User: The target is FlgN, a bacterial flagellar protein. Where does the minibinder sit on it?

Target: MSVDLNNFEVLLREERALYTRILEKLNELIKAGRMKDGDKISEITSELITIESDASRREEEMTDLVHKTAEKIGIEPTNFKLSLLDKEGKYVSGIDELRRLVSEVARSAAEASGVLSANVEIIEETVKILESLDARAGGYGPEKAKPFSSKLLDRSA

Starting binder: MSKKKKEMVERLAEFVREQVKESGDAEEVYQRIVNKFGELVKPSKKLRKLYKKFLKELKKSDDPAETIGKFIADFFEELLSSLPPESYRRRLN

Folding the sequences together gives this model.
């Protein structure tokens, strides 16, 4: 029974690129937060939401590949390690780099959280900017004619 | 909830109350915020789940401004905390 490592190689390369981009955006967010640049914070927040969606999708793809591969070789997915198939150590440096990137992302995300939490006015300004952009977009937003009650979006009545 | 997060929620709730006072129409302000975040969370399954829980809480809320303030704080916390997904990396080593 043979297992094709090319699918793992592609996903690992894409993950490293994705986490590099996440780190860049988090560092931009920290800088924008320290400069109290609400327009920039709003822009980066929108970008990070899209990137988070991509990251979640790639996590699912990697999980699926791990499960399918574990089934082929007859082990539990929780026991899967790429080293079981990578006898020559071809992917060791790439995995080490990904692990380092994840650690840096975690540190930068915590720092960004601290910057935003320390100055809640930045979040308030970001929300104002987000509201203004939506109100001026036109065309496909919610209709102003829809009534709202104090019990919003009631589905149980 | 941490002391910093409680302070952030309180400040955001006061921000919402100020918007209501300026507008003169509380439901209009709530609707604008609800609609904006509804559009913003569309790309992210995790943030859509948080948003749906928020809508349920808002429907039952006696203090909509505080509920919205808590959601905004939770939104940024969820976004930033979900960027380093730790679980699948254990499977690759």
């Amino acid at each position: 029974m043979s297992v094709d490592l090319n699918n793992f190689e592609v996903l690992l390369r894409e993950e490293r690129a994705l986490y590099t981009r996440i780190l860049e955006k988090l560092n931009e967010l920290i800088k924008a937060g320290r400069m109290k640049d609400g327009d920039k914070i709003s822009e980066i927040t929108s970008e990070l939401i899209t990137i988070e969606s991509d990251a979640s999708r790639r996590e699912e793809e990697m999980t699926d590949l791990v499960h399918k591969t574990a089934e082929k070789i007859g082990i539990e997915p929780t026991n899967f390690k790429l080293s079981l198939l990578d006898k020559e150590g071809k992917y060791v440096s790439g995995i080490d780099e990904l692990r380092r990137l994840v650690s840096e992302v975690a540190r930068s995300a915590a720092e960004a959280s601290g910057v935003l939490s320390a100055n809640v006015e930045i979040i308030e300004e970001t929300v104002k900017i987000l509201e203004s952009l939506d109100a001026r977009a036109g065309g496909y937003g919610p209709e102003k004619a829809k009534p709202f009650s104090s019990k919003l979006l009631d589905r149980s009545a | 909830m941490s002391k910093k997060k409680k302070e952030m929620v309180e400040r955001l709730a006061e921000f919402v109350r100020e918007q209501v006072k300026e507008s003169g129409d509380a439901e209009e302000v709530y609707q604008r915020i609800v609609n904006k975040f509804g559009e913003l969370v569309k790309p992210s399954k995790k943030l859509r789940k948080l948003y749906k829980k928020f809508l349920k809480e808002l429907k039952k809320s006696d203090d909509p401004a505080e509920t919205i303030g808590k959601f905004i704080a939770d939104f940024f916390e969820e976004l930033l905390s979900s960027l380093p997904p730790e679980s699948y990396r254990r499977r690759l080593n």

Model: It lies along a mostly helical surface that includes the target's Tyr19, Ile49, Glu52, Val102 and Val127. All structures and effects on binding here are a model's predictions, not measurements.

User: The binder's Phe37 only grazes the target's Val127. What does F37M do?

Model: The predicted effect is negative. Methionine brushes the target's Leu130 instead, and binder Arg11 loses its salt bridge to target Glu121. These marginal contacts offer no clear explanation.

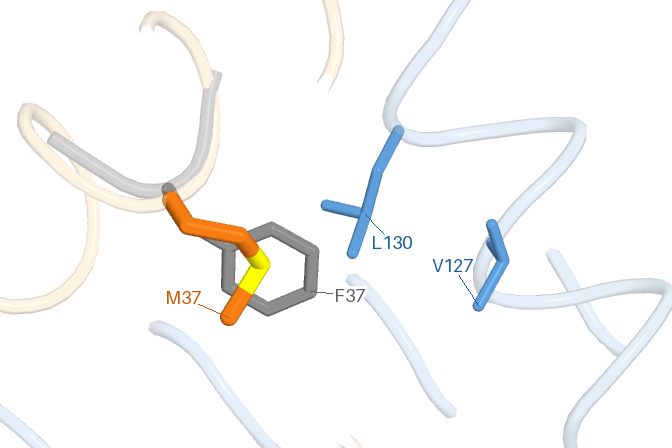
F37M near target Val127 and Leu130, with the old side chain gray, the new one orange and target residues blue. Only one of the repeated predictions is pictured each time, with dashes for its possible hydrogen bonds; the text counts only contacts that most of the models share.

User: What about N35S+K46R+L79F? Binder Asn35 has no lasting target contact, Lys46 pairs with target Glu52, and Leu79 rests against target Leu48 and Ile49.

Model: This mutant underperforms in silico. Phe79 also reaches the target's Thr45, but Arg46 drops the salt bridge and Ser35 stays unengaged. Lost charge pairing or crowding at 79 could be responsible.

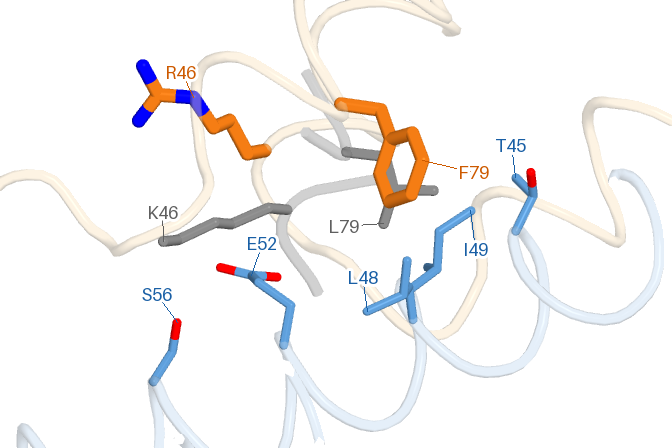
L79F and K46R with target Thr45, Leu48, Ile49 and Glu52.

User: And R91L? The binder's Arg91 hydrogen-bonds to the target's Thr63.

Model: It is a better predicted binder and becomes the parent. Leucine settles against the target's Met62, Val66 and Phe80, a nonpolar patch that probably suits it better than charged arginine.

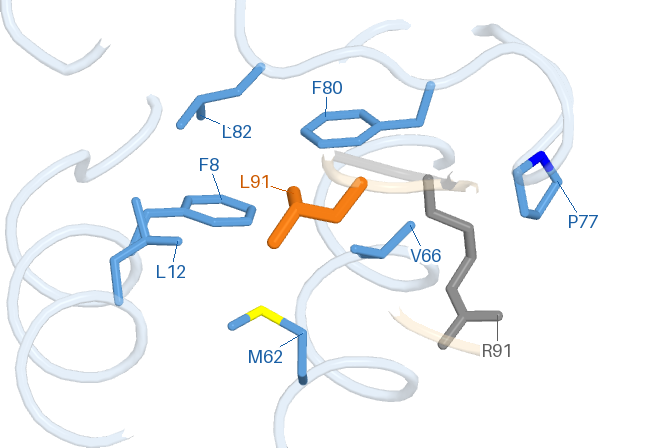
R91L with target Met62, Val66 and Phe80.

User: How does Y30L+Q31F+K46R fare? Binder Tyr30 has no stable target contact, Gln31 hydrogen-bonds to target Phe148's backbone, and Lys46 pairs with Glu52.

Model: The predicted effect is neutral, so the parent stays. The binder shifts, with Leu30 meeting target Phe148 and Leu152, and Phe31 meeting Gly141, Pro142 and Lys146. Arg46 keeps the salt bridge. New packing may merely offset lost hydrogen bonds.

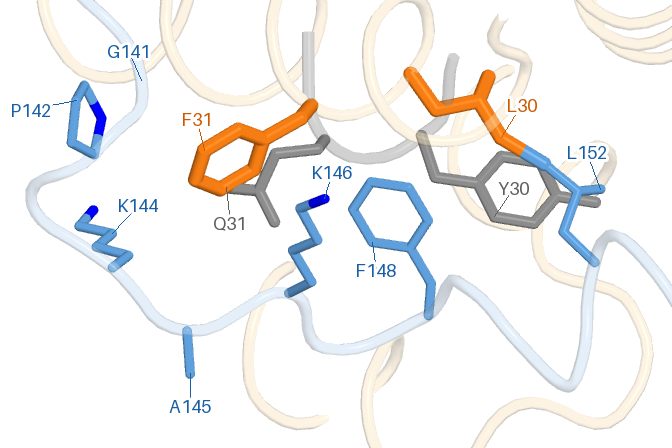
Q31F and Y30L with target Pro142, Lys146, Phe148 and Leu152.

User: What happens with F15V+D62K? Binder Phe15 lies against target Glu124, Val127 and Lys128, while Asp62 has no regular partner.

Model: The mutant underperforms badly in silico. Valine no longer reaches Lys128, and neighboring binder Leu12 loses target Val120. Lys62 remains unengaged, so I suspect the missing ring, though the charge reversal could contribute.

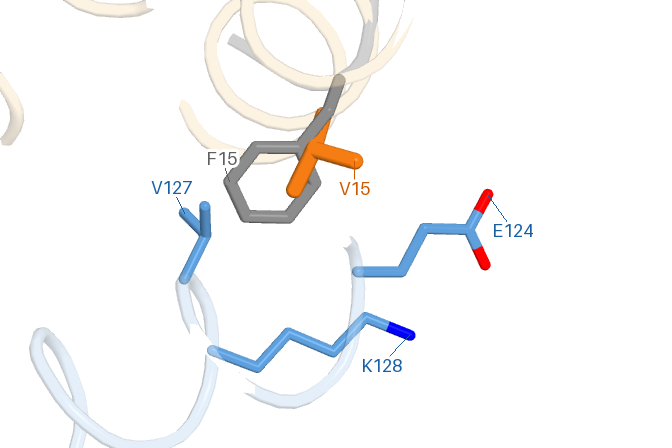
F15V with target Glu124, Val127 and Lys128.

User: And L79I+Y88F? Binder Leu79 touches target Leu48 and Ile49; Tyr88 hydrogen-bonds to target Glu15 and contacts Tyr19 and Met62.

Model: That gives a poorer predicted binder. Isoleucine loses Leu48, while phenylalanine gives up the hydrogen bond and trades Met62 for target Leu98 and Val102. Either change might carry the cost.

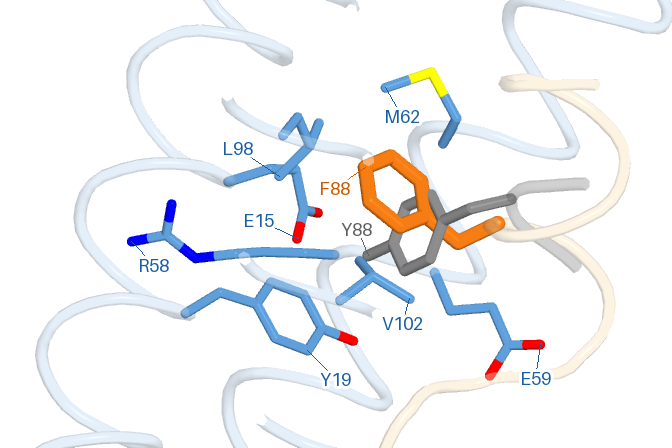
Y88F with target Glu15, Tyr19, Met62, Leu98 and Val102.

User: Binder Arg11 touches target Val120 and forms a salt bridge with Glu121. What does R11A do?

Model: It performs about like the parent in silico and is not kept. Alanine still touches Val120, which suggests the salt bridge adds little.

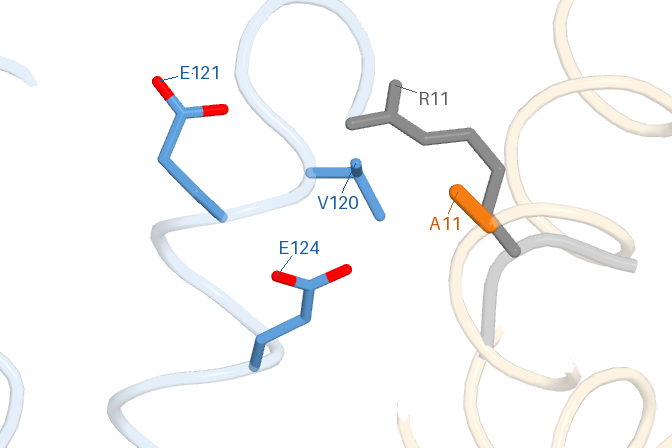
R11A with target Val120, Glu121 and Glu124.

User: What about F15W+L91R? Binder Phe15 covers target Glu124, Val127 and Lys128, and Leu91 sits against Met62, Val66 and Phe80.

Model: The predicted effect is negative. The binder repositions and tryptophan adds target Leu133, but arginine only skims Val66 and Phe80. Undoing R91L plausibly explains the decline, leaving tryptophan's own effect uncertain.

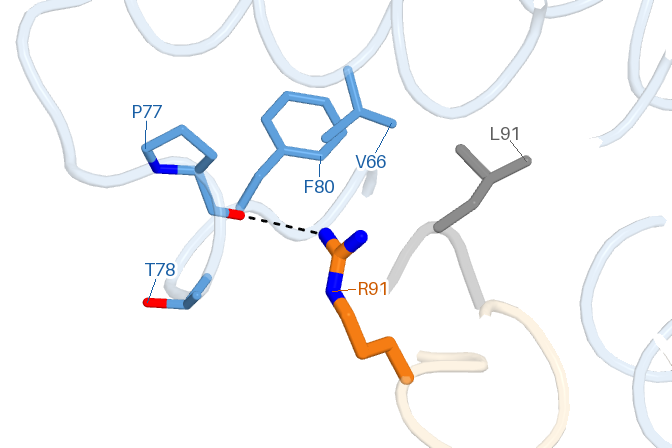
L91R, with the old binder overlaid on the new pose, near target Val66 and Phe80.

User: And L80A+P84E? Binder Leu80 contacts target Ala112 and Ser113, and Pro84 contacts Val105 and Ala106.

Model: This is a far poorer predicted binder. Alanine retains only Ser113, and glutamate just brushes target Ala109. Both give up nonpolar packing, and removing proline may also loosen the binder's loop.

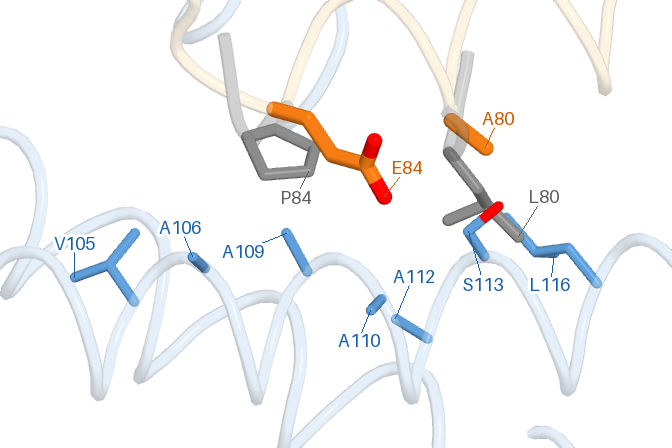
L80A and P84E with target Val105, Ala106, Ala109, Ala112 and Ser113.

User: The binder's Ser61 lightly touches the target's Arg155. How does S61D do?

Model: The prediction is essentially unchanged, and the parent stays. Aspartate forms no lasting contact, even with Arg155, so this loop position seems peripheral.

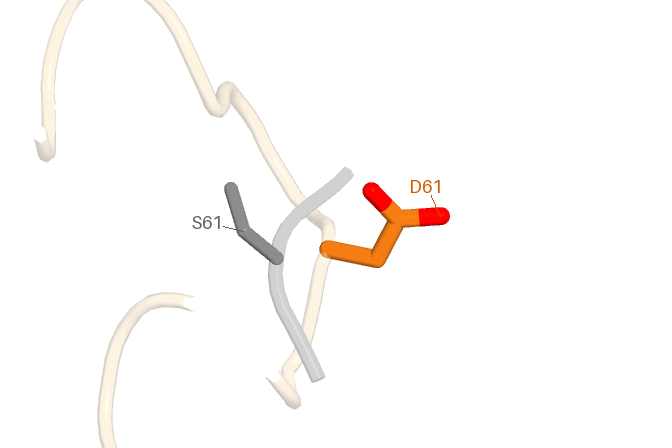
S61D, with no target residue close enough to draw.

User: What of E27Q+L79W+Y88M? Binder Glu27 grazes target Ser150 and Leu153, Leu79 touches Leu48 and Ile49, and Tyr88 engages Glu15, Tyr19 and Met62.

Model: The predicted effect is strongly negative. Gln27 stays marginal, and Met88 loses the Glu15 hydrogen bond while reaching target Val102. Trp79 adds target Leu29 and Thr45 and hydrogen-bonds to Glu52, which loses its bonds to binder Ser44 and Lys46. The bulky ring may disrupt that polar network.

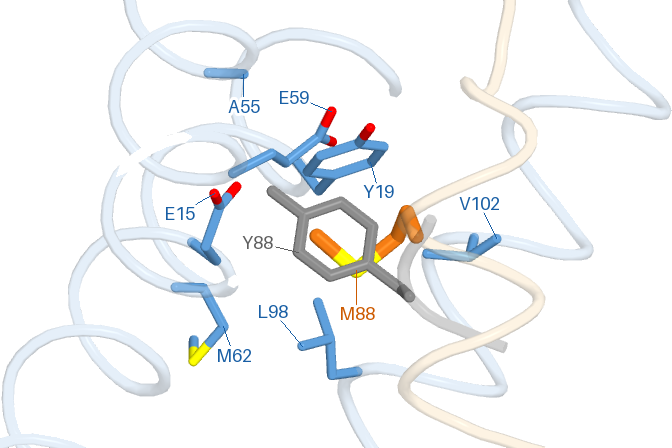
Y88M with target Glu15, Tyr19, Glu59 and Val102.

User: And F15A+K60E+P84N? Binder Phe15 spans target Glu124, Val127 and Lys128, Lys60 has no regular partner, and Pro84 meets Val105 and Ala106.

Model: It underperforms in silico. Ala15 keeps only Glu124, Asn84 keeps only Ala106, and Glu60 stays unengaged. Thinner packing at both sites is a likely cause.

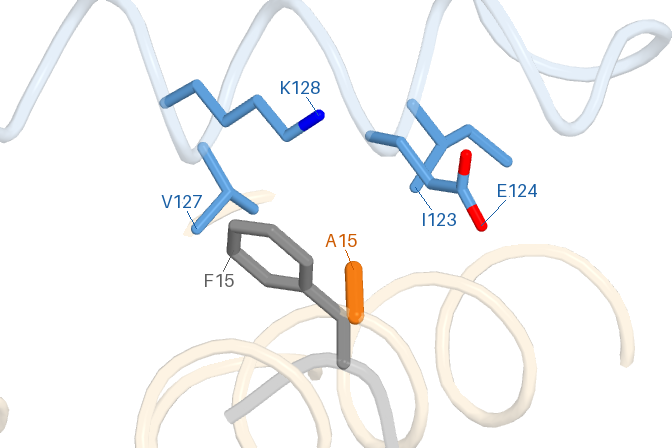
F15A with target Glu124, Val127 and Lys128.

User: What does F15E do alone, replacing the binder's ring beside target Glu124, Val127 and Lys128?

Model: It yields a much poorer predicted binder. Glutamate holds no target contact, and the pose moves. Presumably its charge suits neither nonpolar Val127 nor acidic Glu124.

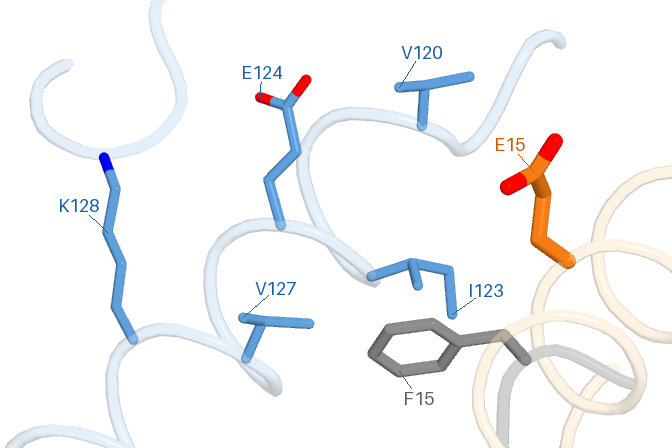
F15E with target Glu124, Val127 and Lys128.

User: How about Q19M+Y88M? Binder Gln19 skims target Lys128, while Tyr88 hydrogen-bonds to Glu15 and touches Tyr19 and Met62.

Model: This mutant outperforms the parent in silico and replaces it. Met19 only grazes target Glu131. Met88 rests on target Val102, and binder Pro84 gains target Tyr19 and Val102. Closer nonpolar packing may help, but similar gains appeared in poorer mutants, and neither mutation is isolated. Tyrosine's hydrogen bond does appear dispensable.

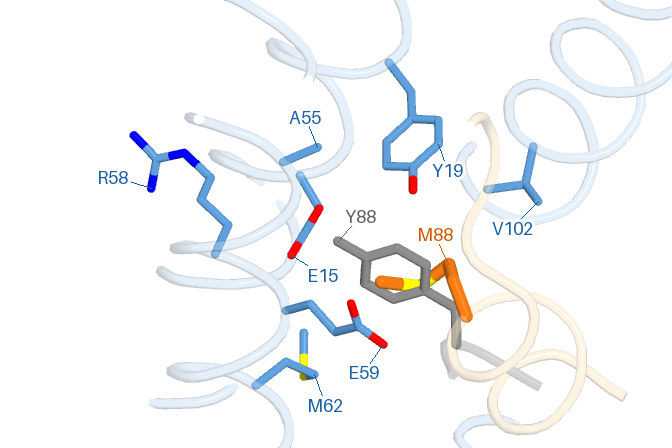
Y88M with target Glu15, Tyr19, Met62 and Val102.

User: And K36R+Y51H+E78L? Binder Lys36 touches target Leu130 and Asp134; Tyr51 and Glu78 have no lasting target contacts.

Model: The predicted effect is positive, so all three are kept. Arg36 hydrogen-bonds to Leu130's backbone and adds target Leu133, while His51 and Leu78 stay unengaged. Arginine's longer reach may help, though the other two could act through the binder's fold.

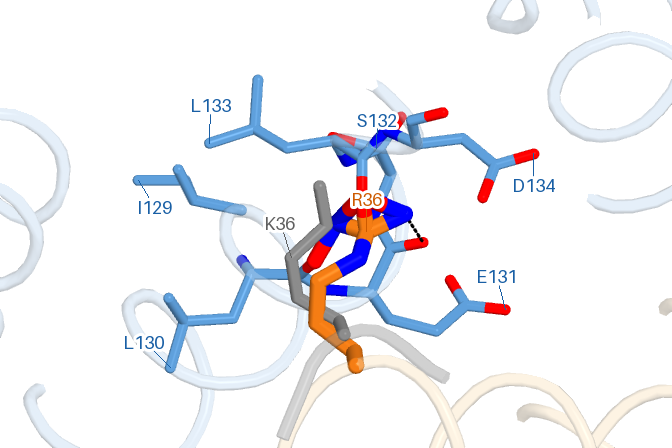
K36R with target Leu130, Leu133 and Asp134.

User: Which design is best overall?

Model: That one, a far better predicted binder than the start, with a confidently modelled interface. It carries Q19M+K36R+Y51H+E78L+Y88M+R91L.

Final binder: MSKKKKEMVERLAEFVREMVKESGDAEEVYQRIVNRFGELVKPSKKLRKLHKKFLKELKKSDDPAETIGKFIADFFELLLSSLPPESMRRLLN

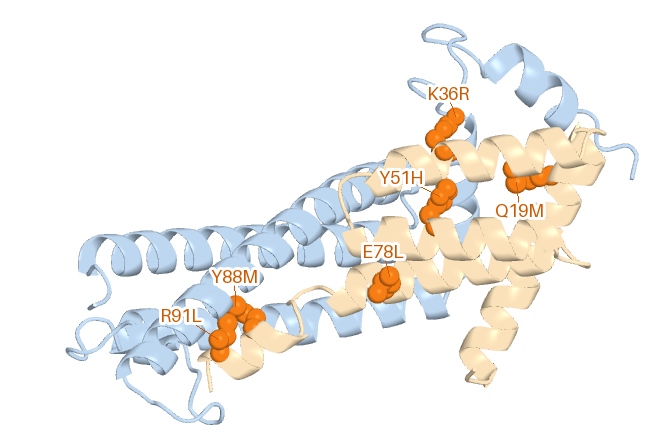
The final complex, target pale blue and binder pale orange, with side chains that differ from the start as orange spheres.

User: What does this target want from a binder?

Model: The predictions favor nonpolar side chains along its helices. Single mutations give the clearest evidence: leucine at binder position 91, by target Val66, and phenylalanine at 15, against target Val127.

Combined mutations more tentatively support binder Leu79 against target Leu48 and Ile49, Leu80 against Ala112, and Pro84 and Met88 around Tyr19 and Val102. The favored polar contacts are binder Arg36 with target Leu130's backbone, and binder Ser44 and Lys46 with target Glu52.

The predictions argue against charge at binder positions 15 and 91 and methionine at 37. Less certainly, they disfavor small residues at 15 or 80, polar ones at 84, and aromatic rings or isoleucine at 79.